Shaping a nanobody against prefoldin subunit beta

How can a binder cover the oily patches of a helical surface while accommodating the glutamines and opposite charges around them? That is the chemical problem posed by this site on prefoldin subunit beta from Candidatus Aenigmatarchaeota archaeon. Every structure here is computed, and every verdict on binding comes from a prediction about the interface, not a measurement.

Target sequence: MTDDVQQLIAQAQSYQQQFQSIITQRETLKLQQLEIKKALEELEKTNEDTVYKISGPILIKTSKSDVKKELTEKSELISARLRTLEKSERLVKEKIEELRRKLEGGSEAGG

Starting nanobody: QVQLVESGGGLVQPGRSLRLSCAASGYPVSRRAMAWYRQAPGKQRELVASILPSGRTLYADSVKGRFTISRDNGKNTVYLQMNSLKPEDTAVYYCNVLLEDYWGQGTQVTVSS

Backbone model:
């Protein structure tokens, strides 16, 4: 019985760590998506066919249309990853709640 | 809405004792799994002790035999008695319902000579 409660607490703490990791990843991806949205907005303002993209420490000359395609594809990948993280977040929260209910109810029984 | 206020922290010498209090309003502490957590500078917050509705208690290995969690249902208050304090116990201590993710200000405990 003592081992079962300790196992439940350890399991719940592991899910809490997963929850924090999910939140951090989500916030990072949201910032990346915002940066992409702003870049796409700036691309719509220019009439130039050629732009420069930052690649690490260098600037690479590239076509406006290629950059638009690249950024749009990256934004779509980020959106898919965000949806996966949202599902994981809900599942982890449900597990934490389930474990808390077991901890609050499982040790009160007199019979 | 449960509101929890921690108190009782301070600066103490190694080997001394402190008792922390957690006054609750909103729900009876006897119906919830209540817990003390602590967070030292640069470290992750960790569970220190918990008390279940049944009265059953659990402790982190680092504090077993030195710390005692208890509650007074009439005062709706949870306590953490900390004996034989070590410099490693220096942290901000937080009271919460076990596994909740909301945190108050906590109470600072500093163990130094």

Residues are numbered sequentially along each chain, not by an antibody scheme. Substitutions are always in the binder, and each mutant is built on and compared with the current lead, initially the starting nanobody.

1. Problem: What does L99->F + D101->L do in CDR3? Solution: Predicted binding is stronger, and this mutant becomes the current lead. The binder settles into a new position, where F99 retains contact with target A12, I96 and R100 and adds I9, L99 and L103. Its backbone hydrogen bond moves from target Q16 to R100. Binder D101 only grazes the surface, whereas L101 lies against target Q16, F19, K93 and I96. Better coverage of nonpolar surface probably helps, though the credit cannot be divided.

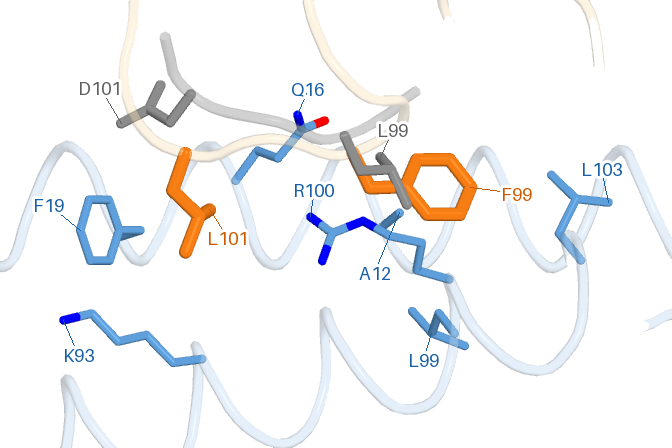
L99->F + D101->L near target A12, F19, K93 and L103, with old side chains gray, new ones orange and target residues blue. In every panel, a dashed line is a polar contact in that particular model; only those that persist from model to model count as bonds in the text.

2. Problem: How does L98->I, a swap of isomers in CDR3, fare? Solution: The modelled interface improves, so I98 is carried forward. Both residues touch target L103 and hydrogen-bond through their backbone to target R100, so the contacts do not explain the gain. Isoleucine branches nearer the backbone and may steady the loop.

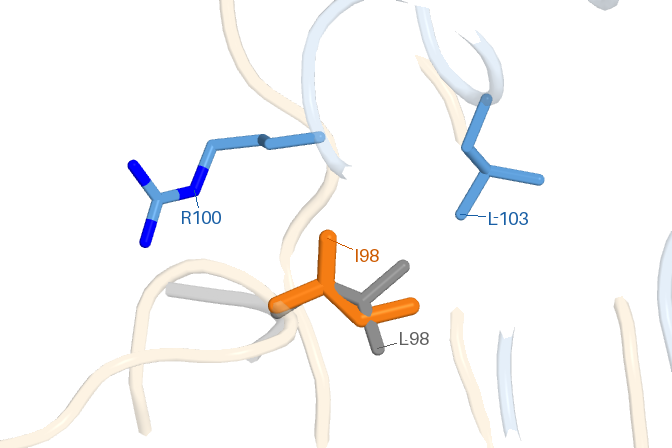
L98->I beside target R100 and L103.

3. Problem: What follows from L52->F + S54->D + L58->F + F99->I? Solution: The modelled interaction gets much weaker, and the lead stands. In CDR2, binder F52 still meets target L103, D54 gives up serine's faint touch on target E108, and F58 trades target V5 for M1. Binder I99 keeps most of phenylalanine's partners but no longer rests against target R100, despite retaining the backbone bond. Losing the ring may matter, but the CDR2 changes could also contribute.

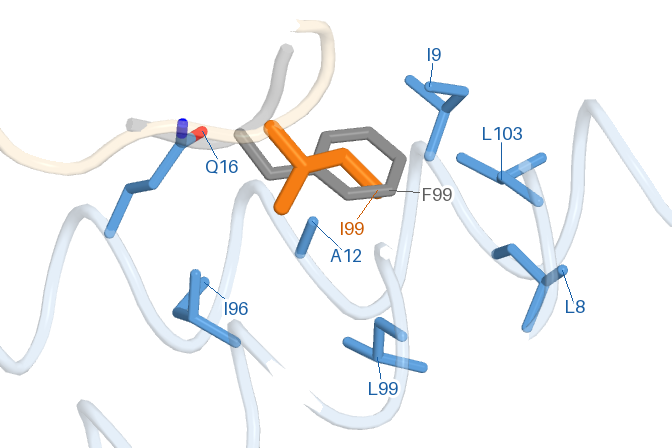
F99->I among target I9, A12, I96, L99 and L103.

4. Problem: What happens with F99->L alone? Solution: Predicted binding is far weaker, and F99 stays. Leucine still reaches target A12, I96, L99 and R100, but misses I9 and L103 and loses the backbone bond to R100. Binder Y102 also loses its hydrogen bond to target K93. Being hydrophobic is apparently not enough here: the broad ring seems to span the patch better.

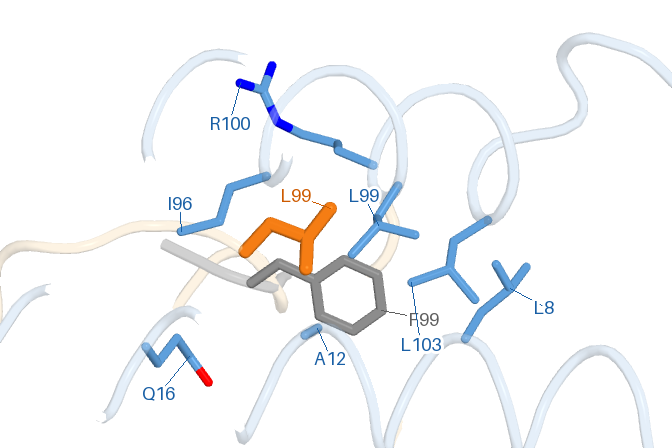
F99->L among target A12, I96, L99, R100 and L103.

5. Problem: What is the effect of R31->L + M34->L + V97->R + E100->A? Solution: The modelled interaction gets stronger, and all four substitutions enter the current lead. CDR1 positions 31 and 34 have no lasting contact before or after. In CDR3, R97 touches target R100 as valine does, but adds salt bridges to target E97 and E104, while binder R32 gives up its bridge to E104. Binder A100 loses glutamate's salt bridge to target R100 and keeps the backbone bond to target Q16. The new bridges plausibly outweigh these losses and the repulsion between the arginines, although no substitution is tested separately.

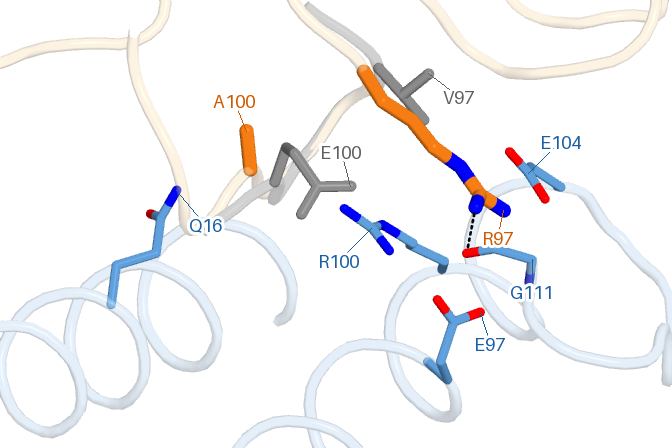
V97->R + E100->A near target Q16, E97, R100 and E104.

6. Problem: Where does L52->F + R97->S + A100->S + Y102->F lead? Solution: The modelled interface deteriorates, so the mutant is set aside. With the binder repositioned, F52 adds target V5 and I9 to its contact with L103, and S100 preserves the backbone bond to target Q16. Binder S97 also bonds to Q16 through its backbone but cannot replace arginine's salt bridges. Lacking tyrosine's hydroxyl, F102 in CDR3 keeps target F19 and loses K93. The missing polar links may cost more than the added nonpolar contact repays.

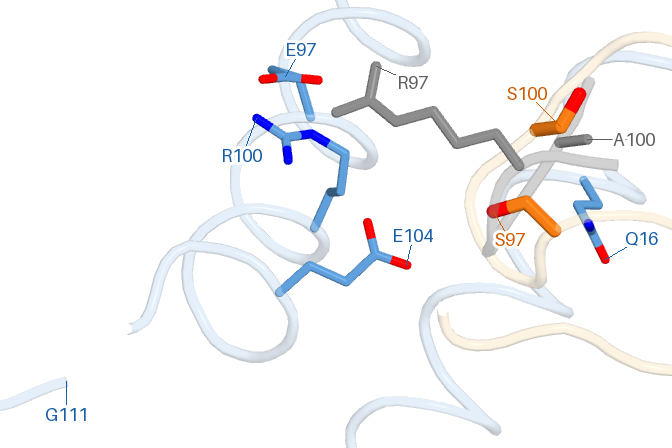
R97->S + A100->S near target Q16, E97, R100 and E104.

7. Problem: How does the binder respond to L52->M + Y59->G + F99->S + L101->Q? Solution: Predicted binding is much weaker, leaving the lead unchanged. The binder sits differently, with M52 reaching target V5 as well as L103 and G59 losing a marginal contact with target M1. Binder S99 hydrogen-bonds to the backbone of target A12 and touches Q16, but abandons the hydrophobic patch. Of leucine's partners, Q101 retains only target F19. Putting polar groups at both nonpolar CDR3 positions is the likely cause.

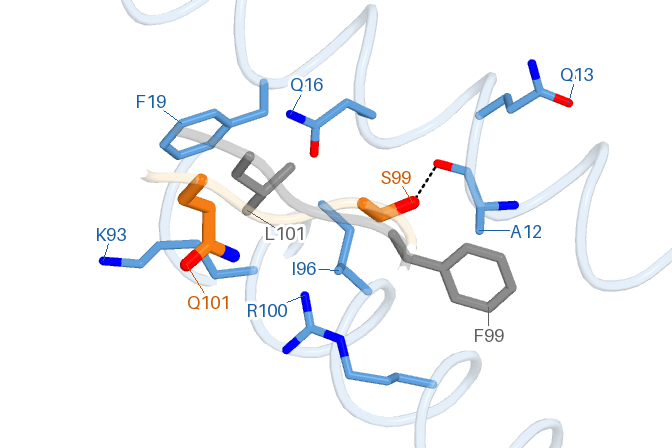
F99->S + L101->Q near target A12, Q16, F19 and I96.

8. Problem: What comes of L52->R + Y59->W + A100->Y + Y102->N? Solution: The modelled interface deteriorates sharply, and the mutant is dropped. It cannot be placed reliably on the target, so its contacts are unknown. In the lead, binder L52 touches target L103, Y59 skims M1, A100 bonds to Q16, and Y102 meets F19 and K93. A charge beside a leucine, extra bulk or the loss of the ring at 102 could each interfere.

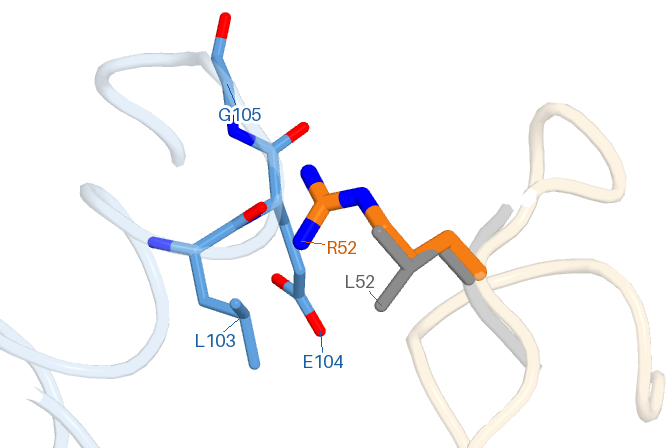
L52->R near target L103, E104 and G105, with the mutant laid onto the earlier design's pose.

9. Problem: What does P53->K do in CDR2? Solution: Predicted binding is about the same, and P53 is retained. Like proline, lysine lies against target E104, and it adds a backbone hydrogen bond there. Meanwhile binder R97 loses its salt bridge to E104 and binder A33 no longer nestles against it. The gain and losses may cancel.

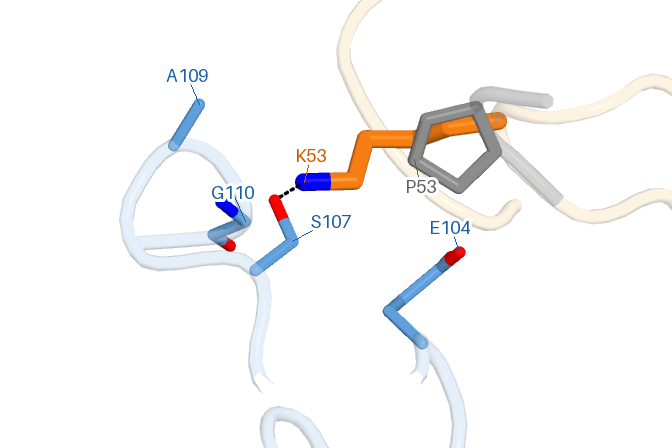
P53->K near target E104 and S107.

10. Problem: How does F99->G + L101->F turn out? Solution: The modelled interaction gets weaker, so neither substitution is kept. Glycine only brushes the patch that binder F99 covers. Binder F101 holds all of leucine's partners and adds target V92, but the links from binder R97 to target E97 and binder Y102 to target K93 disappear. The drop is smaller than for F99->L, so size at 99 is not the whole story. The new ring may partly compensate, though the lead also differs between these comparisons.

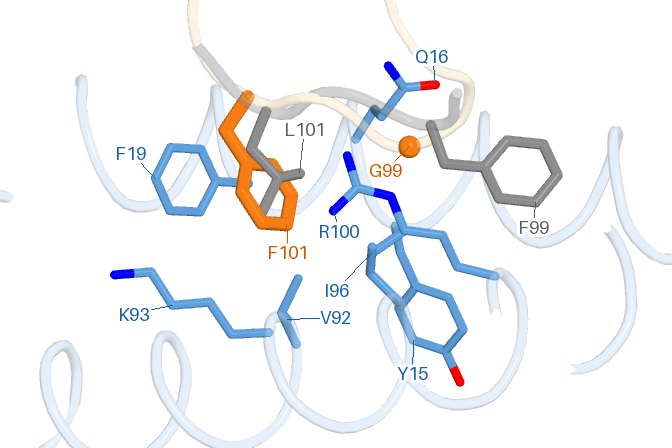
F99->G + L101->F near target Q16, F19, V92 and I96.

11. Problem: What is the result of Y59->V in CDR2? Solution: The modelled interface is essentially unchanged, and the lead keeps Y59. Tyrosine scarcely reaches target M1, and valine makes no persistent contact. This position appears too peripheral for the swap to matter.

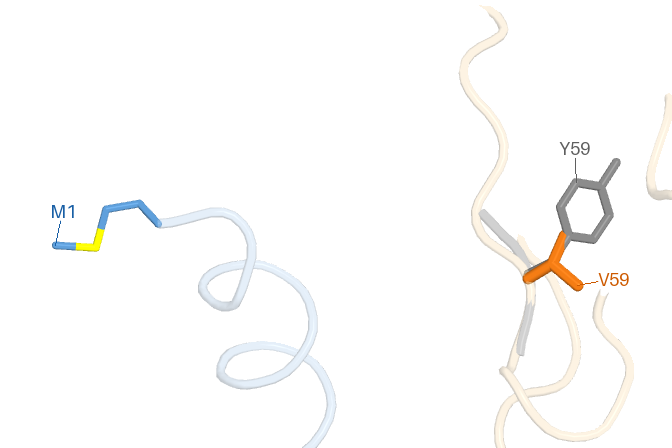
Y59->V near target M1.

12. Problem: What happens under P28->A + L58->V + R97->V + I98->L? Solution: Predicted binding is weaker, and the mutant is not adopted. Position 28 in CDR1 stays clear of the target, V58 exchanges target V5 for I9, and L98 makes the same contacts as isoleucine. Binder V97 merely grazes target R100 and forms no salt bridges, although binder R32 regains one to target E104. Losing R97 is a plausible cause, but I98->L also reverses an earlier gain.

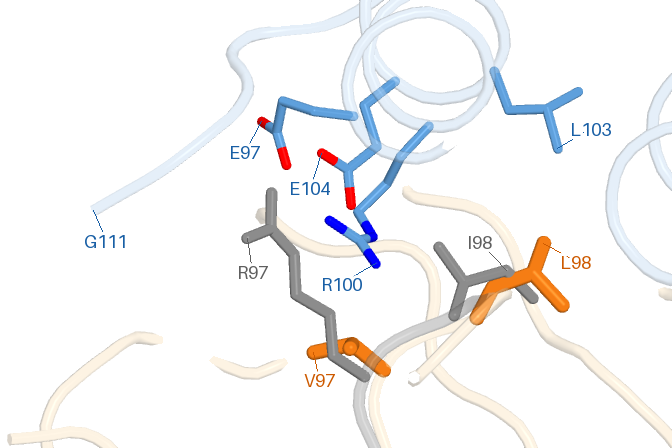
R97->V + I98->L near target E97, R100, L103 and E104.

13. Problem: How does R32->N + A33->M + L58->V + A100->E compare? Solution: The modelled interaction gets far weaker, and the lead holds. In CDR1, N32 loses arginine's faint contact with target E104, while M33 gives up alanine's backbone bond to E104 and meets target I9 and L103 instead. Binder V58 moves from target V5 to Q6, and E100 keeps the backbone bond to target Q16 without forming a salt bridge. The whole binder is displaced, parting its L52 from target L103 and its P53 from target E104. Methionine's bulk may force this rearrangement.

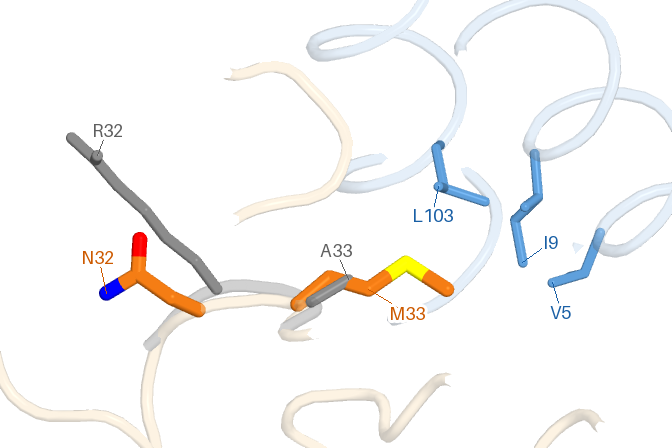
A33->M + R32->N near target V5, I9 and L103, with the old binder laid onto the new pose.

14. Problem: What does S54->G change in CDR2? Solution: Predicted binding stays about level, and S54 remains. Neither residue holds a contact with the target in this comparison, which probably explains why removing the side chain matters so little.

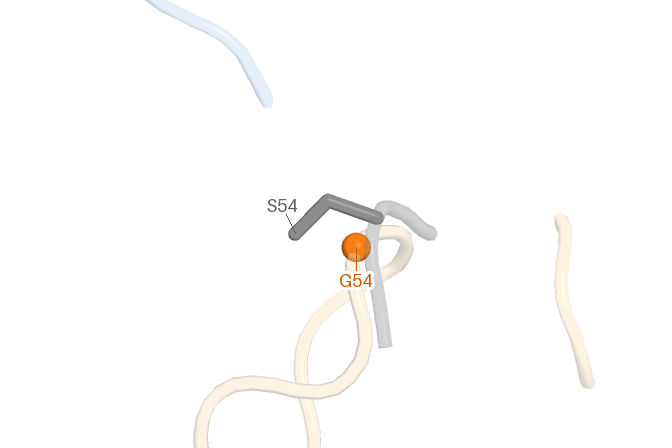
S54->G, with no target residue close enough to be drawn.

15. Problem: How does L101->M perform in CDR3? Solution: The modelled interface deteriorates, so L101 is kept. Methionine still touches target F19, K93 and I96 but loses Q16. Nearby, binder F99 loses target I96, and binder R97 loses its salt bridge to target E97. Branched leucine may fill this spot and support the loop better than a flexible, unbranched chain.

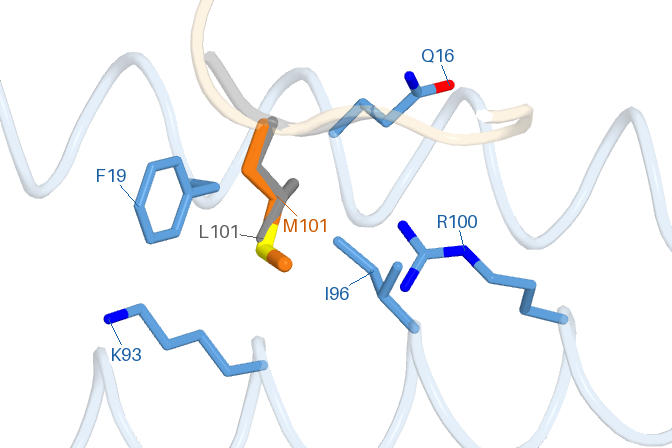
L101->M among target Q16, F19, K93 and I96.

16. Problem: What results from I98->P + F99->L + A100->P + Y102->D? Solution: Predicted binding is far weaker, and the lead is unaffected. No dependable arrangement of the complex emerges, so explanations are tentative. In the lead, binder I98 and A100 make backbone bonds to target R100 and Q16, and proline both restricts the backbone and lacks an amide hydrogen. The mutant also removes the ring at 102 from target F19 and includes F99->L, which is unfavorable on its own.

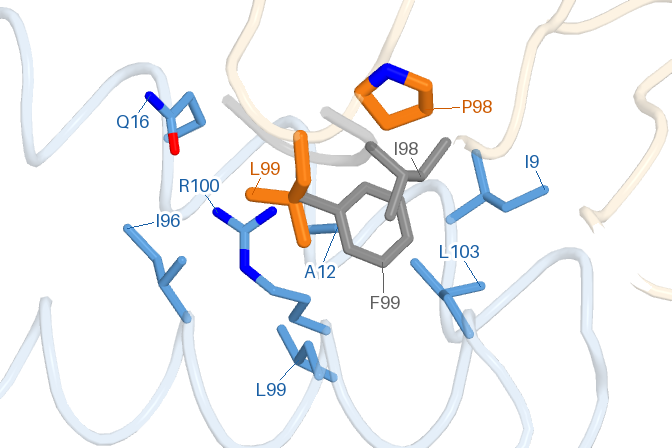
F99->L + I98->P near target I9, I96, R100 and L103.

17. Problem: What is the outcome of P28->T + P53->K? Solution: The modelled interaction holds roughly steady, and neither substitution is carried forward. Position 28 remains away from the target. Binder K53 again adds a backbone bond to target E104 while binder R97 loses its bridge there, suggesting another even trade.

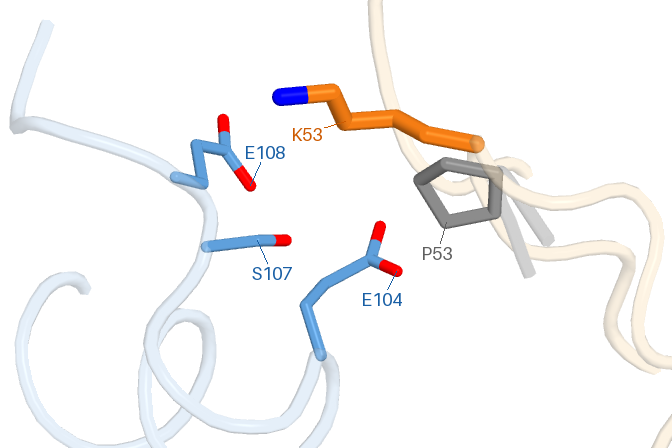
P53->K near target E104, S107 and E108.

The best design is mutant 5, carrying R31->L + M34->L + V97->R + L98->I + L99->F + E100->A + D101->L. Its predicted binding is far stronger than that of the start, and the modelled interface is moderately confident.

Final nanobody: QVQLVESGGGLVQPGRSLRLSCAASGYPVSLRALAWYRQAPGKQRELVASILPSGRTLYADSVKGRFTISRDNGKNTVYLQMNSLKPEDTAVYYCNRIFALYWGQGTQVTVSS

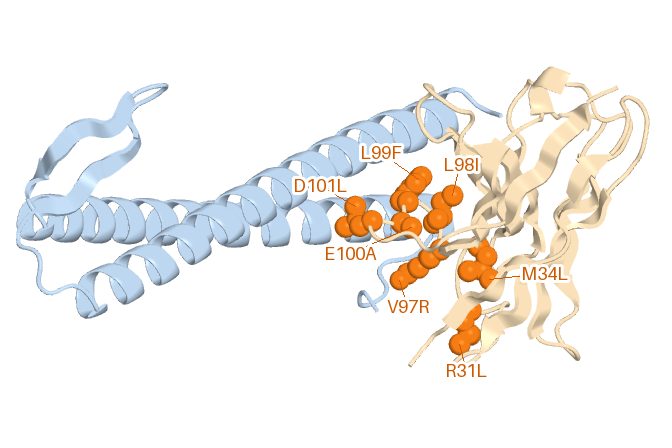
The whole final complex, with the target pale blue, the binder pale orange and side chains that differ from the start shown as orange spheres.

What does this target want from a binder? The predictions favor an interface carried by CDR3. Phenylalanine at binder position 99 spans target L8, I9, A12, I96, L99, R100 and L103. Isoleucine is preferred to leucine at 98, and leucine to methionine at 101, beside target Q16, F19, K93 and I96. With less direct evidence, they favor arginine at 97 for target E97 and E104, and tyrosine at 102 for target F19 and K93. Alanine suffices at 100, where the backbone bonds to target Q16.

Support comes from binder A33 and P53 at target E104, binder leucines 47, 52 and 58 at target I9, L103 and V5, and framework Q44, which hydrogen-bonds to target Q13 and Q17. Binder positions 28, 53, 54 and 59 tolerate some change without predicted gain. The predictions argue against replacing the ring at 99 and, from combined mutants only, against polar side chains at 101, bulk at 33 and prolines where CDR3 bonds through its backbone.